Nanobody design against a Cyclophyllidea dynein light chain

A tyrosine on a β-strand of the target, a dynein light chain from Cyclophyllidea, sits at the centre of the site. Its ring offers a broad packing surface, and its backbone can pair with a neighbouring chain. All structures and outcomes here are computed, not measured, and reflect assessment of the modelled interface.

Target sequence: MGDERIINIQTDMTDDRRQDMEQIVADAARTSGLSNIRAIASTVKSECDSRYGGNWHCHVGDFFGSSFPYEANTYFYAEMSNICVLVYKYL

Starting nanobody: QVQLAETGGGLVQPGGARTLSCAASESITSFNAMGWYRQAPGKPRELVAEISSDGSTTYGDSLKGRFTISRDNAANTVNLQMNNLAPEDTALYYCNARVPGEPGQIIYWGQGTQVTVSS

Numbering is sequential along each chain, not by an antibody scheme. The central tyrosine is Y70, and the binder's CDR3 loop runs beside it, forming backbone hydrogen bonds with target F68, Y70 and A72. Each design changes the baseline, the best binder so far, and all changed positions lie in CDR3 unless noted.

1. The first design changes G to L at position 104 and Y to S at position 108. The glycine grazes target S67 and F68, and the tyrosine rests on A72. Predicted affinity falls sharply. No reliable pose emerges, and the two effects cannot be separated here.

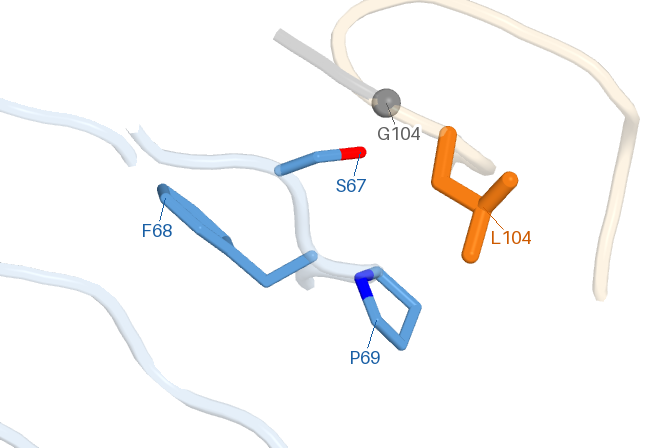
G to L at position 104 near target S67, F68 and P69, with the old side chain gray, the new orange and target residues blue. The close-ups each come from a single predicted structure, whose polar contacts are dashed; the text goes by what most predictions agree on, which may be fewer bonds.

2. E to V at position 102 accompanies Q to W at position 105. E102 has a backbone hydrogen bond to target Y70, while Q105 pairs with the F68 and Y70 backbone and leans on P69. The design ranks far lower. Its placement is uncertain, and either change could disturb the loop.

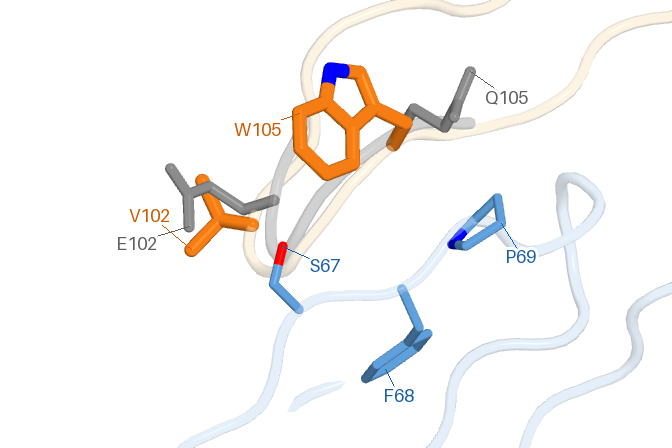
Q to W at position 105 and E to V at 102, with target S67, F68 and P69.

3. G to I at position 104, beside target S67 and F68, is combined with Q to H at position 105, which pairs with the strand. By the model, this design is much less likely to bind. No dependable pose results, although crowding at the former glycine is plausible.

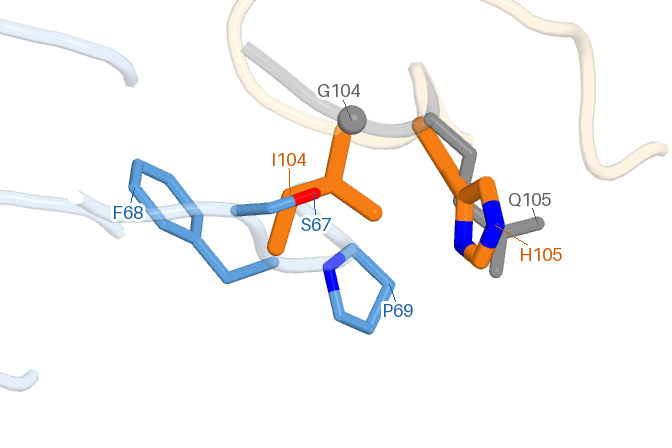
Q to H at position 105 and G to I at 104, overlaid on the earlier pose near target S67, F68 and P69.

4. Y to L at position 108 replaces the ring lying against target A72. The calculation disfavors it. The model cannot place the binder with confidence, suggesting that leucine does not reproduce the support of a flat aromatic ring.

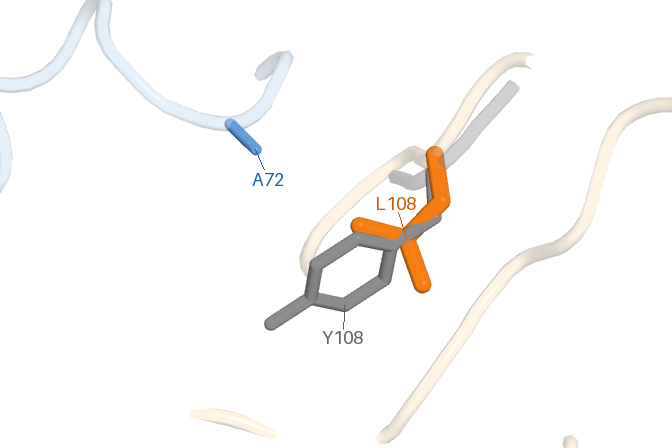
Y to L at position 108 beside target A72.

5. E to R at position 102 and Q to N at position 105 alter two residues that hydrogen-bond to target Y70, the second also to F68. Predicted affinity is lower. Both keep their Y70 bonds, but binder P103 and N105 lack the backbone bonds to F68, so frayed strand pairing may be responsible.

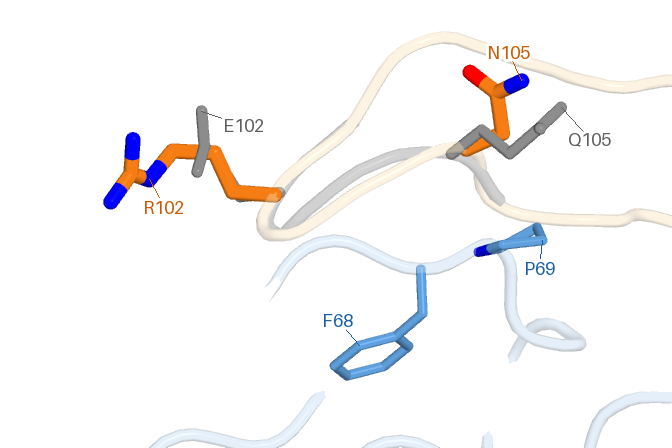
Q to N at position 105 and E to R at 102, with target F68 and P69.

6. G to L at position 104 is now made alone, next to target S67 and F68. The design ranks far lower, with no trustworthy pose. This change alone could therefore account for design 1. The loop probably needs glycine's small size or its freedom to adopt unusual backbone angles.

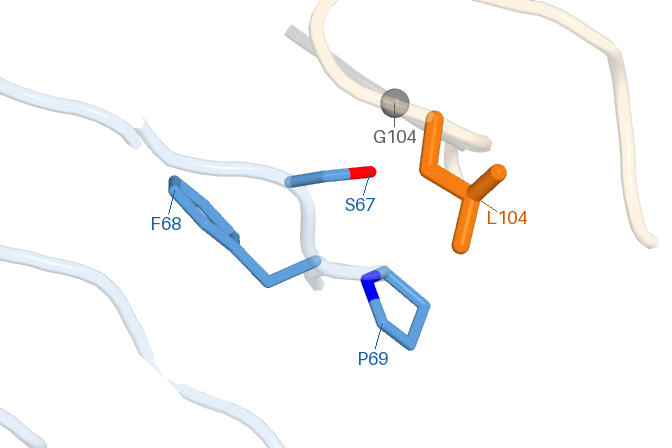
G to L at position 104, with target S67, F68 and P69.

7. I to A at position 106 trims a side chain touching target Y70 and A72. Predicted affinity is essentially unchanged, and the baseline stays. Alanine retains both contacts, and framework W109 gains a hydrogen bond to target E71. Isoleucine's extra carbons appear dispensable.

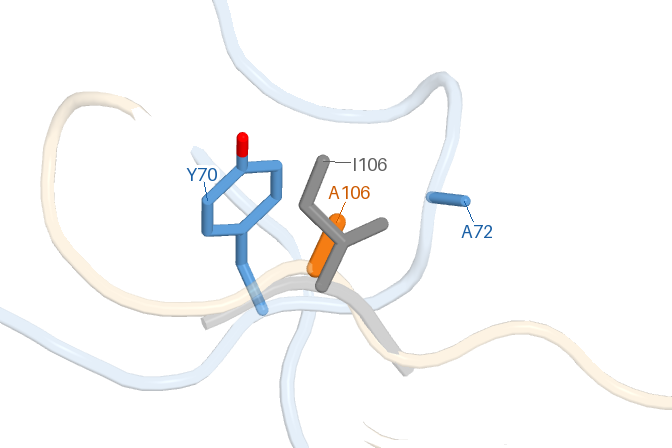
I to A at position 106 against target Y70 and A72.

8. I to L at position 106 moves a branch in that same side chain against target Y70 and A72. Predicted affinity drops steeply. No reliable pose is available to explain why, but since isoleucine and alanine both fit, shape may matter more than volume.

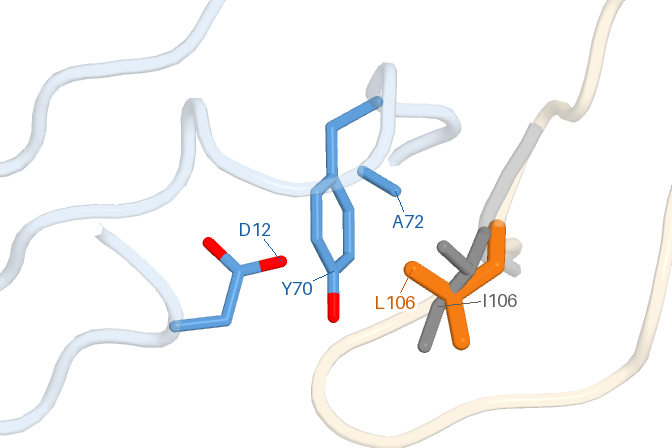
I to L at position 106, with target D12, Y70 and A72.

9. P to W at position 103 replaces a proline that contacts target F68, Y70 and Y75 and pairs with the F68 backbone. The design ranks higher and becomes the baseline. Tryptophan keeps Y70 and Y75, reaches target Q10 and T11, and hydrogen-bonds to Q10, while binder W109 meets target L91. The broad indole surface probably outweighs the loss of backbone bonds from position 103 to F68 and from 102 to Y70.

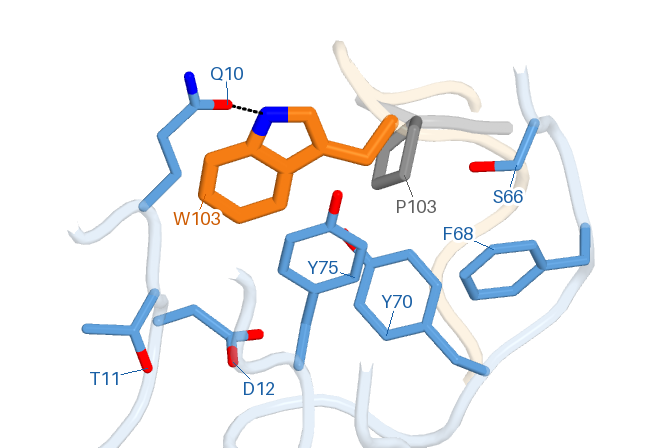
P to W at position 103 among target Q10, T11, F68, Y70 and Y75.

10. I to R at position 106 comes with I to L at position 107. I106 touches target Y70 and A72, while I107 pairs with their backbone and contacts P69 and Y90. Predicted affinity falls. Yet arginine gains a salt bridge to target D12 and a hydrogen bond to Y70, and leucine preserves the pairing. The contacts do not explain the decline.

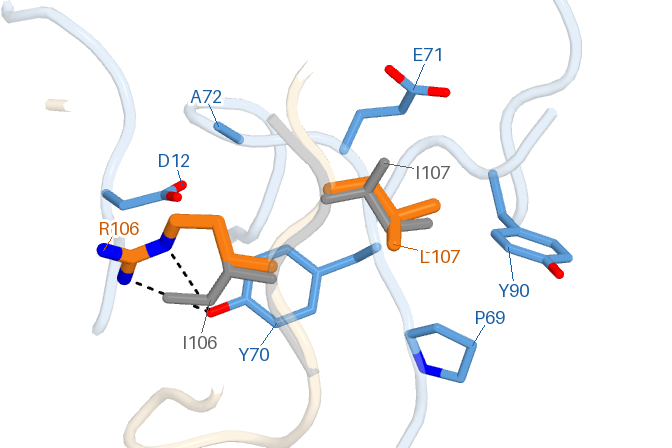
I to L at position 107 and I to R at 106, with target D12, Y70, A72 and Y90.

11. Q to E at position 105, over target P69, is joined by I to A at position 106, against Y70 and A72. The calculation favors the pair, and both are carried forward. Their contacts, including the backbone bonds from 105, are unchanged, though W109 leaves target L91. Alanine was neutral earlier, which hints at a role for glutamate, but neither change is isolated on this baseline.

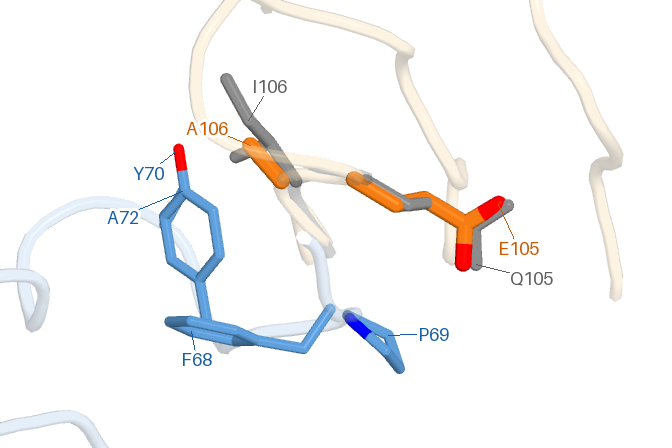
Q to E at position 105 and I to A at 106, with target F68, P69, Y70 and A72.

12. The next design changes W to D at position 103 and A to V at position 106. The tryptophan spans target Q10, T11, D12, Y70 and Y75, and the alanine meets Y70 and A72. Predicted affinity is far lower. Valine keeps alanine's contacts, whereas aspartate retains only Y75 and adds a backbone bond to F68. Lost aromatic packing is the likelier cause.

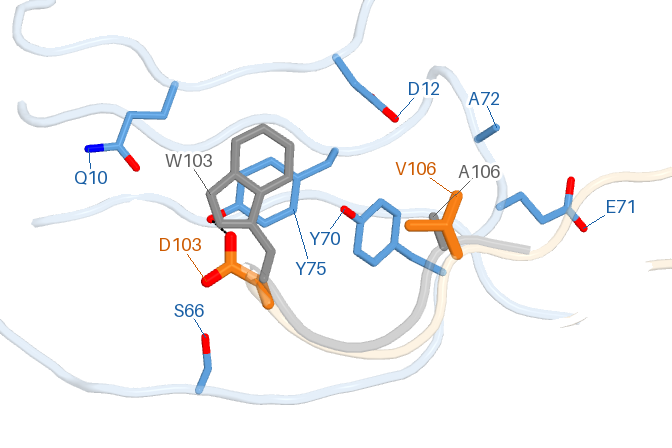
W to D at position 103 and A to V at 106, with target Q10, D12, Y70, A72 and Y75.

13. I to L at position 107 is made alone, where isoleucine lies against target P69, Y70 and Y90. The design ranks about level and is not retained. Leucine preserves these contacts and the backbone pairing, so either aliphatic shape seems suitable. This points to arginine as the likelier liability in design 10.

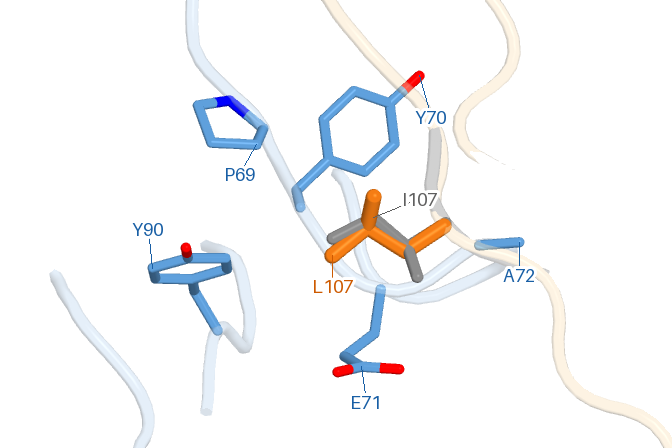
I to L at position 107, with target P69, Y70 and Y90.

14. E to R at position 102, now only brushing target Q10, is paired with I to F at position 107, against P69, Y70 and Y90. The model finds binding less likely. Arginine remains peripheral, and phenylalanine keeps the backbone bonds but loses the packing against Y70. The ring may fit poorly, although arginine also features in disfavored design 5.

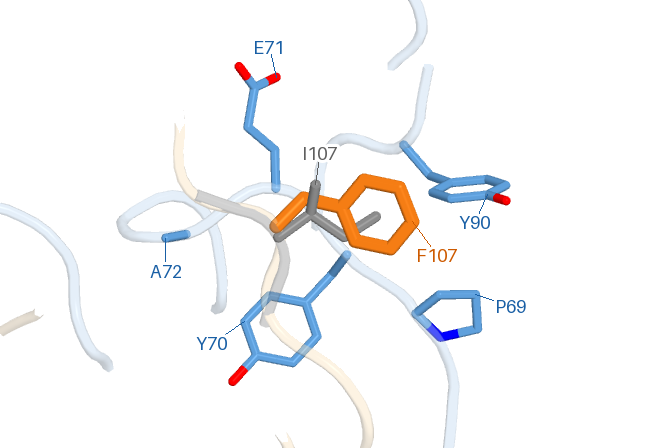
I to F at position 107, with target P69, Y70 and Y90.

15. W to N at position 103 removes the indole between target Q10 and Y75, and G to S at position 104 adds a side chain near S67 and F68. The calculation strongly disfavors this design. No convincing pose forms, and lost packing, a strained loop or both could be responsible.

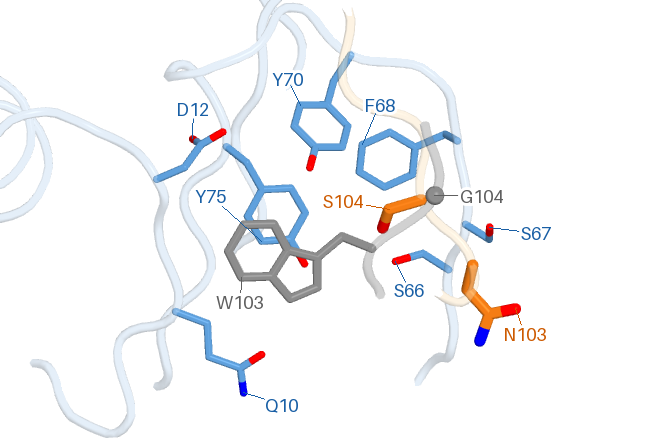
W to N at position 103 and G to S at 104, overlaid on the earlier pose near target Q10, F68, Y70 and Y75.

16. R to L at position 98, in slight contact with target P69 and Y90, is combined with I to L at position 107, which lies against both and Y70. Predicted affinity rises, and this becomes the baseline. L107 keeps its backbone bonds and contacts target E71 and Y90, while L98 only skims P69. Since L107 alone was neutral, position 98 probably matters, perhaps by removing a charge beside a nonpolar patch.

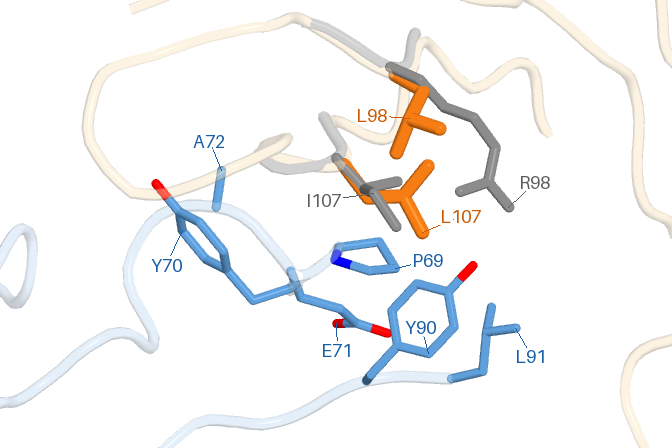
I to L at position 107 and R to L at 98, with target P69, E71 and Y90.

17. T to N at position 58 changes a CDR2 residue with no persistent target contact. Predicted affinity holds steady, and threonine stays. Asparagine also remains off the interface, which probably explains the indifference.

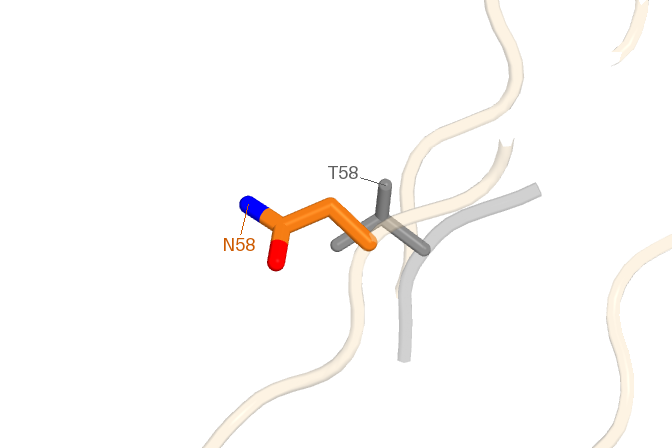
T to N at position 58, with no target residue close enough to draw.

18. A to L at position 106, against target Y70 and A72, accompanies Y to D at position 108, also against A72. The design ranks lower. Leucine adds contact with target E71, but aspartate makes no lasting contact and binder L107 loses its backbone bond to A72. This end of the pairing seems loosened, and either change could contribute.

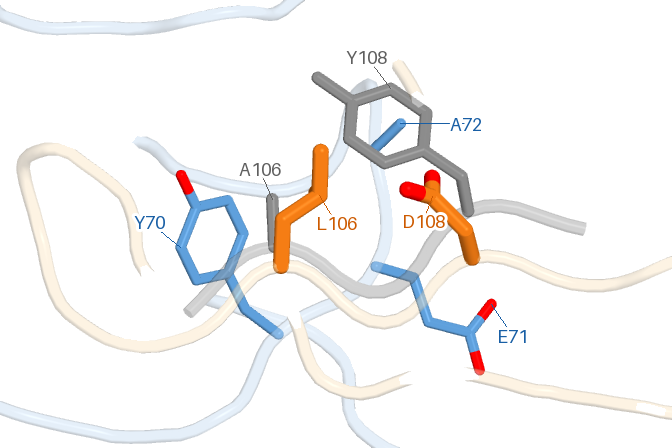
A to L at position 106 and Y to D at 108, with target Y70, E71 and A72.

19. W to L at position 103, which hydrogen-bonds to target Q10 and covers Y70 and Y75, comes with G to M at position 104, near S67 and F68. Predicted affinity falls a long way. Leucine only grazes Q10 and Y75, methionine lies against S67, F68, Y70 and Y75, and binder E105 loses its backbone bond to F68. Methionine apparently fills part of the vacated space at the expense of strand pairing.

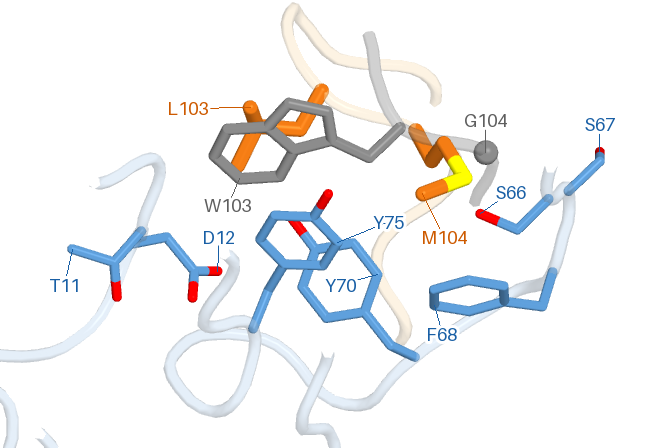
W to L at position 103 and G to M at 104, with target S67, F68, Y70 and Y75.

Design 16 is the best overall. It carries L98, W103, E105, A106 and L107, has a confidently modelled interface and ranks far above the starting nanobody.

Final sequence: QVQLAETGGGLVQPGGARTLSCAASESITSFNAMGWYRQAPGKPRELVAEISSDGSTTYGDSLKGRFTISRDNAANTVNLQMNNLAPEDTALYYCNALVPGEWGEALYWGQGTQVTVSS

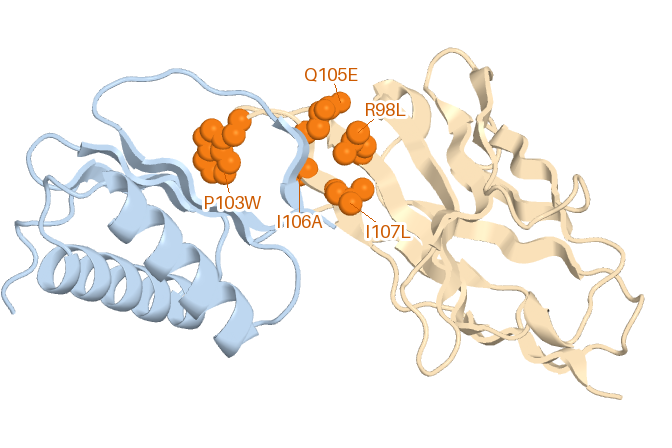
The final complex, with the target pale blue, the binder pale orange and side chains differing from the start as orange spheres.

For this target, the predictions favor a CDR3 whose positions 105 and 107 pair with the backbone of target F68, Y70 and A72. They favor tryptophan at 103, bridging the target's Q10 loop and the Y70 and Y75 rings, followed by glycine at 104. Glutamate at 105 with alanine at 106, isoleucine or leucine at 107 beside target Y90, and tyrosine at 108 over A72 complete the interface. Leucine at 98 is favored in company with L107.

The predictions argue against any tested side chain at 104, smaller replacements for W103, leucine at 106 and loss of the ring at 108. Arginine at 102 or 106 and phenylalanine at 107 are also suspect, although each appears only in combination. An added salt bridge or extra contacts need not raise predicted affinity.